# Lecture Notes: Substitutions in a Minibinder Against HERC4

## The target and the starting design

The target was a stretch of the E3 ubiquitin-protein ligase HERC4 from Polyphaga, a large group of beetles. HERC4 belongs to a family of enzymes that attach ubiquitin to other proteins.

Target sequence: MFGWGSTIHGELGLGGIEDEHVLTPTVLDWYLANTVVEAALGDNHTLLLSSDGNIFSCGNNDYGQLGHDLPRKRPQLVSGLSAHQITHIACGSMHSMALNRWGQVFTWGSDYHGQLGQQIGENIQPVPKIVKSLAKYHVVQICCGQRHSMALTNSELYHFLLAVSIHRGEILQLF

The binder was a 74-residue minibinder.

Starting design: MDSIMRVVMEFRVSDEEALRDVEDIKRTLKRALAKQAGSPDRVRAELEQDGTRVRIDILARLPGPRRLELILIQ

Modelled complex:
Amino acid sequence: MFGWGSTIHGELGLGGIEDEHVLTPTVLDWYLANTVVEAALGDNHTLLLSSDGNIFSCGNNDYGQLGHDLPRKRPQLVSGLSAHQITHIACGSMHSMALNRWGQVFTWGSDYHGQLGQQIGENIQPVPKIVKSLAKYHVVQICCGQRHSMALTNSELYHFLLAVSIHRGEILQLF
Amino acid sequence: MDSIMRVVMEFRVSDEEALRDVEDIKRTLKRALAKQAGSPDRVRAELEQDGTRVRIDILARLPGPRRLELILIQ
């Protein structure tokens, strides 16, 4: 795998390249040792899903969106998700999501807009935590907008979320 | 044999940042449903605005007998 573009936050995982931009494709040594099956790109951070169901992260961590405190300029294991057999990943601007093979969803990073779906007393969750409100569903896909998180479930019943915390607006209804 | 999923969301937006967030929701959901449908050609998404009311209407044709439910996390 080759990476190029902006490196100011370490989002390319090249191990502390001094240039703000990588103008040519560069071989990432980490990728030679790992099989990546999915990548999710936030504004300034990256999640990488390996074929063995592990997540690695690099880039900005000002909001805890890496899920670890290891060196951030190359991919490092998100150990809080070890043994969860992750199958899907997603990134918003400043938060991260993962889905395991049992339909469980984990979120971490910024919660300033309610995007984590956690009842945490703080605006930041630097450790992956299960989204308990989704535990009754079998989630089959996750995705993120910049300040939002979404899940798709296999269910016989429609479930409505009547409100999304958008600081300047409210959802009126969901059909 | 396709299954049809329709998602309609209505928002009350007070400013342009909120409108951009709603547009981001539409774009993100269209992408997610296209992945489930196996093609972007199987998903149509529209946004209509009437004053402070914004409506997203998304229609997806899913292969096979499927029922999906959308959950917005907050």

Nothing here was measured in a laboratory: the structures, and every statement about binding, are computed predictions.

In the starting model, three parts of the binder faced the target. Strand 1 ran beside target residues 170 to 175, with backbone hydrogen bonds from binder V8, E10 and R12. Helix 1 lay over target residues 141 to 150. It mixed charged contacts near its start, such as binder E17 and D21 with target R147, with closer packing further along, where binder T28 and L29 met target M150. Strand 4 paired through its backbone with target S149, A151 and T153, while binder L70 and L72 turned towards target M150. Binder Q74, the last residue, sat near target V164.

Each round below made one substitution in the reference, meaning the best design so far. A variant became the new reference only if it was predicted to bind better.

## Round 1: R12->V

This substitution swapped a long, positively charged side chain on strand 1 for a small greasy one. Predicted binding was unchanged, and the starting design remained the reference.

Binder R12 had met target E170 through a backbone hydrogen bond. In the variant, V12 only grazed target R168, G169 and E170. Since the original contact came from the backbone, the arginine side chain was probably contributing little here.

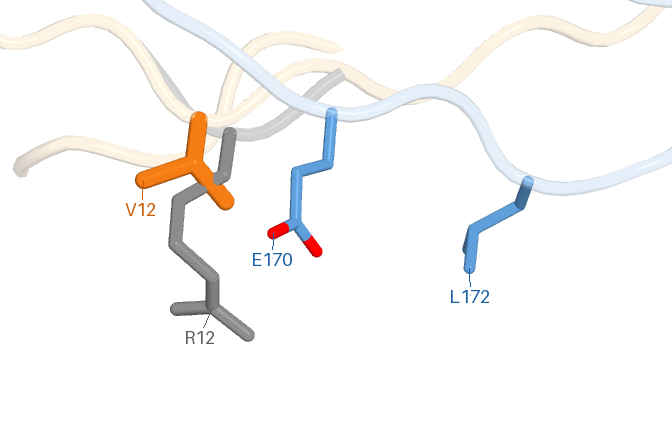
Close-up of R12->V, with the old side chain in gray, the new one in orange and target residues E170 and L172 in blue. Each close-up shows one of several predicted models, with close polar atoms joined by dashes; the description keeps to bonds found in a majority of the models.

## Round 2: E69->S

Here a negatively charged residue on strand 4 gave way to a small, uncharged polar one. The substitution was predicted to be beneficial, by a plain margin, and the variant became the new reference.

Binder E69 had hydrogen-bonded to target S155 and packed against target S155 and H159. Those contacts went, but the backbone pairing with target T153 stayed, and S69 now rested against target L157. A likely reading is that a small, uncharged side chain suits the space beside that leucine better than a charged one.

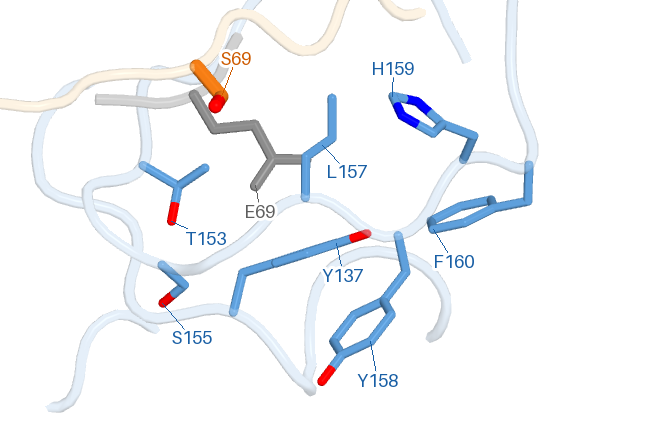
Close-up of E69->S, with target residues Y137, T153, S155, L157, Y158, H159 and F160.

## Round 3: D15->G

Binder residue 15 lies in the loop between strand 1 and helix 1, and this change removed its side chain altogether. Predicted binding was reduced, so the reference stayed as it was.

In the starting model D15 had paired with target R168, but in the current reference it held no lasting contact with the target, and neither did G15. The contacts therefore do not explain the loss. Glycine is unusually flexible, and a looser loop is one possible cause.

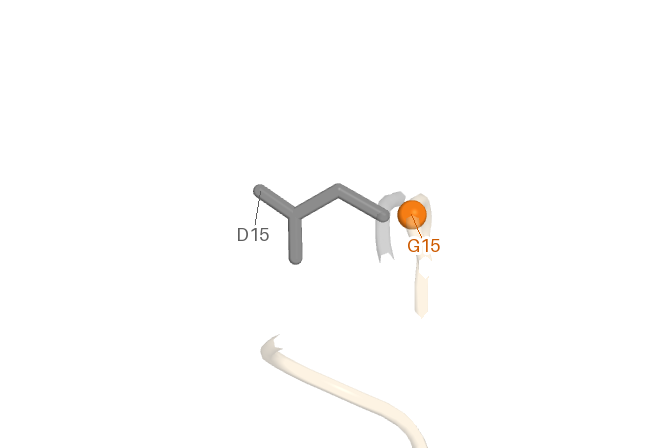
Close-up of D15->G, where no target residue is near enough to be drawn.

## Round 4: E46->R

This substitution reversed a charge on strand 2, from negative to positive. It was predicted to be neutral, and the reference was kept.

Neither binder E46 nor its replacement R46 had a stable contact with the target. With the side chain away from the interface, even a full charge reversal probably had little to act on.

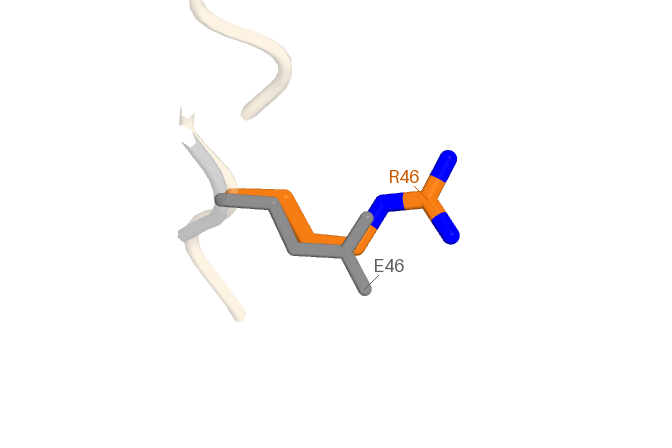
Close-up of E46->R, where no target residue is near enough to be drawn.

## Round 5: V8->S

On strand 1, a greasy valine became a small polar serine. Predicted binding did not change, and the reference carried on unaltered.

Binder V8 had only brushed target E170 and L172 in the reference. S8 did much the same, adding a light touch on target I171, while binder L72 picked up packing against that isoleucine. So slight a contact probably left little for valine's greasy character to contribute.

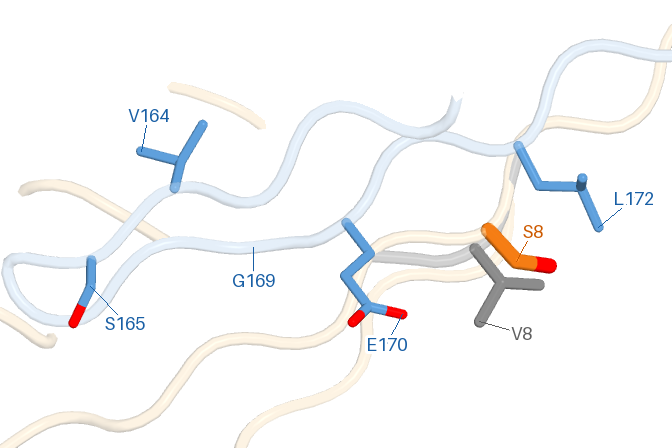
Close-up of V8->S, with target residues V164, S165, G169, E170 and L172.

## Round 6: V8->E

The same position was then given a longer, negatively charged side chain. This too was predicted to be neutral, and the reference did not move.

The modelled contacts looked richer: E8 packed against target F175, binder E10 met target L172 and Q173, and binder R12 regained its backbone hydrogen bond with target E170. None of this raised the prediction. Together with the serine result, it suggests that position 8 tolerates quite different side chains, and that a longer contact list need not mean stronger predicted binding.

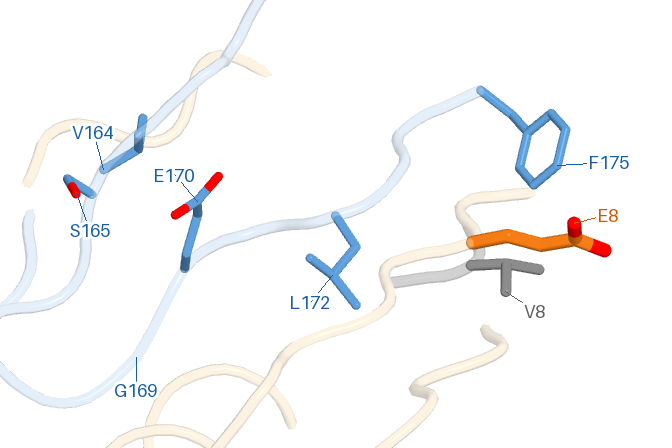
Close-up of V8->E, with target residues V164, S165, G169, E170, L172 and F175.

## Round 7: R55->P

Proline replaced arginine in the middle of strand 3. The substitution was predicted to be strongly deleterious, and the reference was retained.

Binder R55 had made no stable contact with the target, so no lost contact accounts for the drop. The variant could not be placed reliably against the target at all. Proline lacks the backbone N-H that strands use for pairing, so the likely damage was to the binder's own sheet.

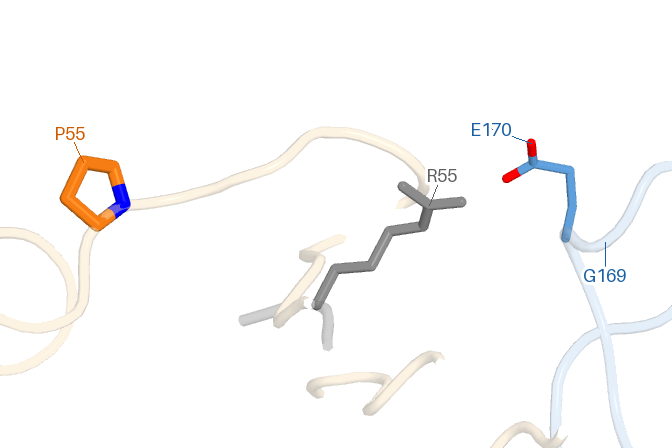
Close-up of R55->P, with the variant laid onto the earlier design's pose and target residues G169 and E170 shown.

## Round 8: S69->R

This round returned to strand 4 and exchanged the small serine for a large, positively charged arginine. Predicted binding was reduced, and S69 stayed in the reference.

The backbone hydrogen bond with target T153 survived, but the side chain left target L157 and lay against target Y137 instead. The whole binder shifted, binder R67 gained contacts with target S155 and Y158, and binder L33 lost its packing on target L152. The arginine was probably too bulky to fit without disturbing its surroundings.

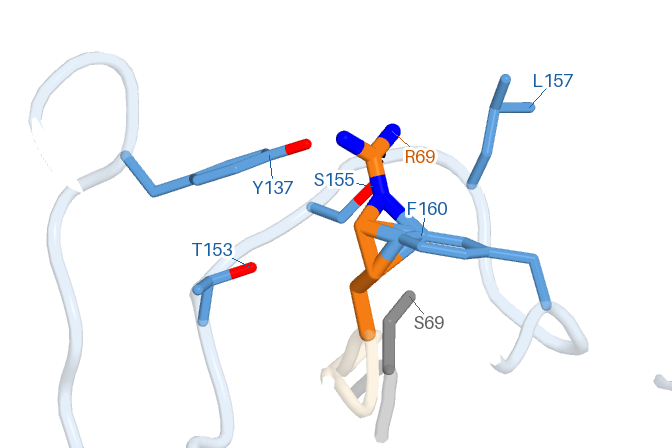
Close-up of S69->R, with target residues Y137, T153, S155, L157 and F160.

## Round 9: L70->K

One residue along, a greasy leucine was exchanged for a positively charged lysine. The prediction fell sharply, and the reference was unchanged.

Binder L70 had packed against target M150 and L152, two greasy side chains. With K70, the model gave no dependable placement of the binder. Burying a charge against a greasy surface is costly, which is the probable reason for so large a loss.

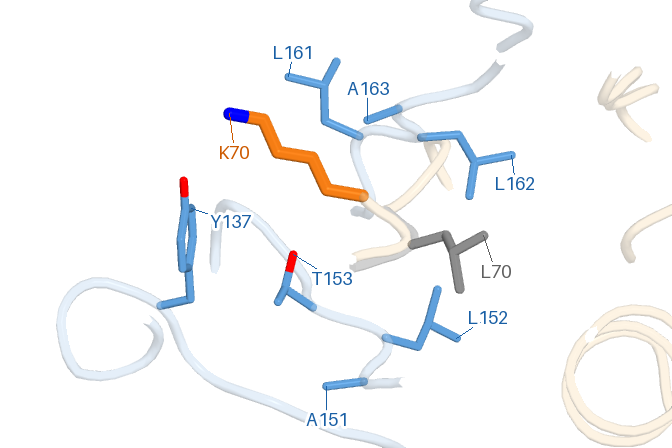
Close-up of L70->K, with target residues Y137, A151, L152, T153, L161, L162 and A163.

## Round 10: M5->W

Near the start of strand 1, the flexible methionine was replaced by the much larger, aromatic tryptophan. This was predicted to be deleterious, and M5 was kept.

Binder M5 had lightly touched target L152. W5 lightly touched target F175 instead, and binder L33 no longer packed on target L152. The added bulk may have disturbed the neighbouring packing without earning a firm contact of its own.

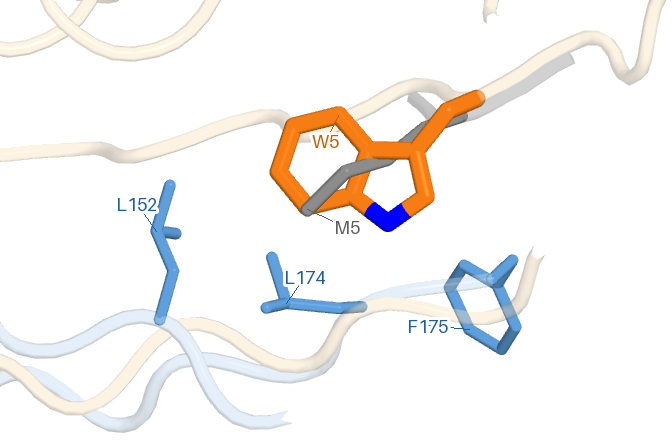
Close-up of M5->W, with target residues L152, L174 and F175.

## Round 11: R55->E

Back on strand 3, the arginine was changed to glutamate, reversing its charge. Predicted binding was unchanged, and so was the reference.

Neither side chain held a lasting contact with the target. Charge at this position therefore seemed to matter little, which fits the view that proline's harm came from its effect on the strand.

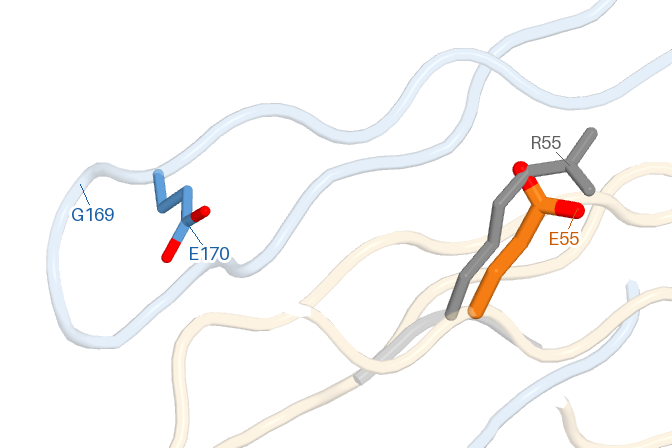
Close-up of R55->E, with target residues G169 and E170.

## Round 12: R55->N

The next variant placed a shorter, uncharged asparagine at the same position. Once more the substitution was predicted to be neutral, and R55 remained in the reference.

As before, there was no stable contact with the target on either side of the change. Positive, negative and uncharged side chains were all accepted here, as expected of a position that faces away from the interface.

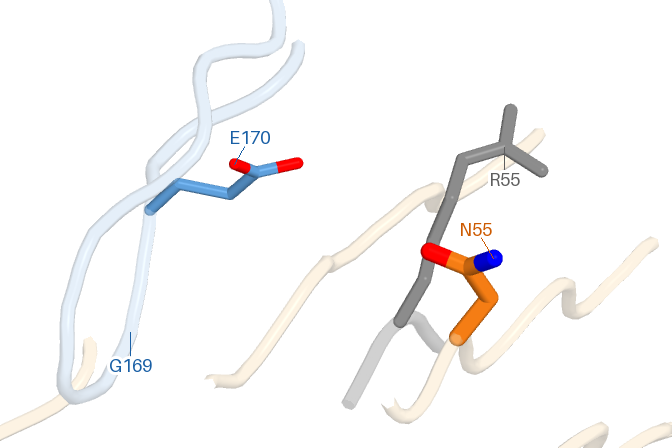
Close-up of R55->N, with target residues G169 and E170.

## Round 13: Q74->P

At the binder's last residue, a polar glutamine became a rigid, nonpolar proline. Predicted binding held level, and the reference kept Q74.

Binder Q74 had skimmed target H113 and G114, whereas P74 packed against target V164. The new contact had no visible benefit in the prediction, and the contacts alone do not say why.

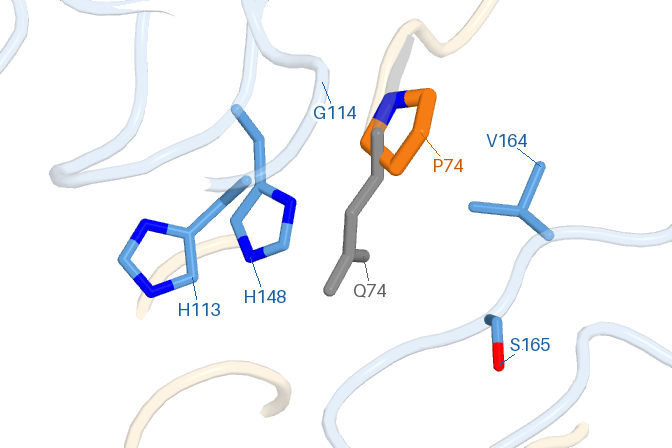
Close-up of Q74->P, with target residues H113, G114, H148, V164 and S165.

## Round 14: Q74->A

Alanine, small and nonpolar, was placed at the same position. Predicted binding was improved, by a plain margin, and this variant became the new reference.

A74 left target H113 and G114 and packed against target H148. Proline had also removed the glutamine without any gain, so losing the polar group is not a sufficient explanation. Alanine's smaller size may be what suited this end of the interface.

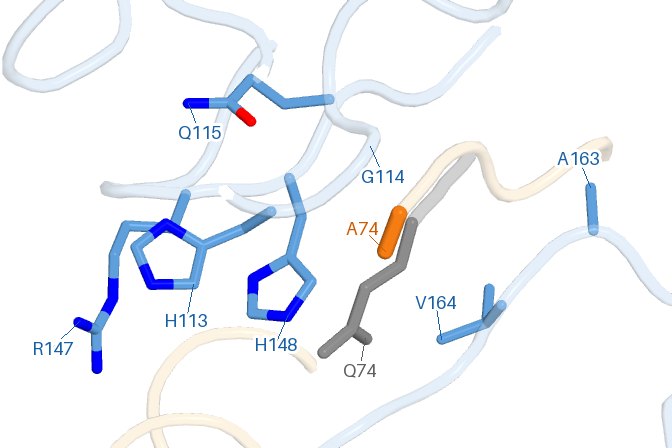
Close-up of Q74->A, with target residues H113, G114, Q115, R147, H148, A163 and V164.

## Round 15: L29->G

In the middle of helix 1, a bulky leucine was cut back to glycine. The substitution was predicted to be strongly beneficial, and the variant became the new reference.

This is a surprising result, because glycine usually weakens helices and binder L29 had packed against target M150. G29 barely reached that methionine. Binder T28 gained packing on target H148, while binder I71 lost target T153 and A74 lost target H148. On balance the contacts do not account for so large a gain. Removing bulk may have let the helix settle better against the target, but that is only an inference.

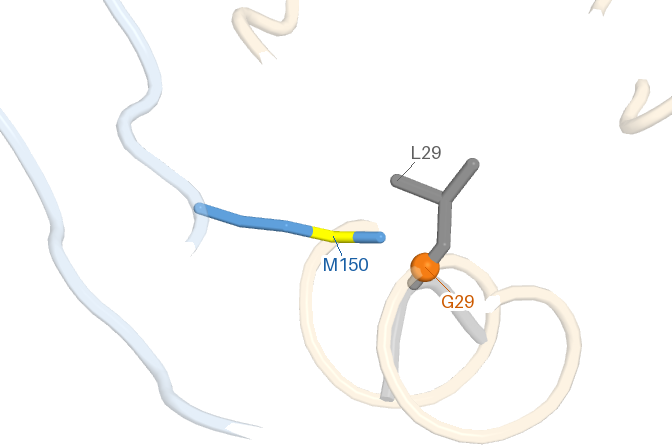
Close-up of L29->G, with target residue M150.

## Round 16: Q36->N

Further along helix 1, glutamine was shortened to asparagine, which carries the same amide group on a shorter side chain. The prediction dropped severely, and the reference kept Q36.

Binder Q36 had hydrogen-bonded to target Q141 and packed on target Q141 and L152. N36 kept only the packing on L152, and the nearby backbone hydrogen bond from binder A32 to target Q141 disappeared too. New contacts from binder D24 and I71 did not compensate. The shorter side chain probably could not reach Q141.

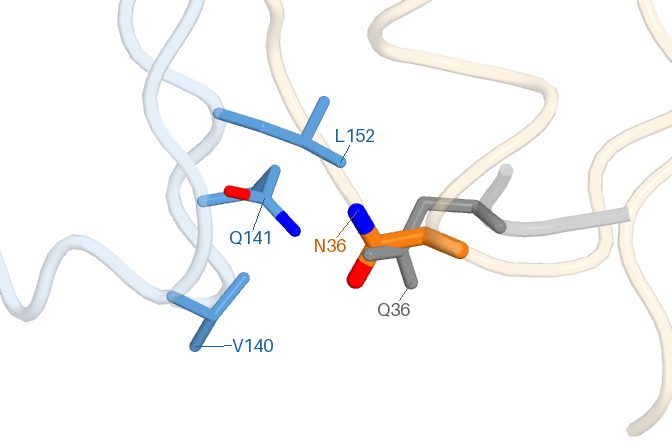
Close-up of Q36->N, with target residues V140, Q141 and L152.

## The final design

The best design was the reference left by Round 15, which carried E69->S/Q74->A/L29->G. Its predicted binding was far better than that of the starting design.

Final design: MDSIMRVVMEFRVSDEEALRDVEDIKRTGKRALAKQAGSPDRVRAELEQDGTRVRIDILARLPGPRRLSLILIA

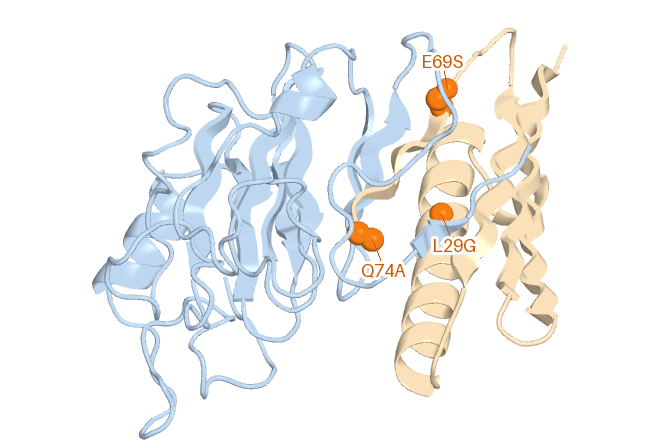
The whole final complex, with the target in pale blue, the binder in pale orange and the side chains that differ from the start as orange spheres.

## What this target wants from a binder

In the final model, helix 1 and strand 4 carried the interface. The predictions favored keeping a greasy side chain at binder position 70, against target M150 and L152, and avoiding a charge there. They also favored glutamine at position 36, long enough to hold target Q141.

At position 69, small and uncharged serine was preferred to either glutamate or arginine, while the strand's backbone pairing with target T153 persisted throughout. Small side chains were also favored at positions 74 and 29, as alanine and glycine. The reason for the glycine gain remains uncertain, so it should not be read as a general rule for helices.

Strand 1 appeared more forgiving: positions 8 and 12 accepted varied side chains, though tryptophan at position 5 was unfavorable. Positions 46 and 55 made no lasting contact and tolerated changes of charge, but proline at 55 was strongly disfavored. A residue can matter to the prediction without touching the target, as the losses at positions 15 and 55 suggest.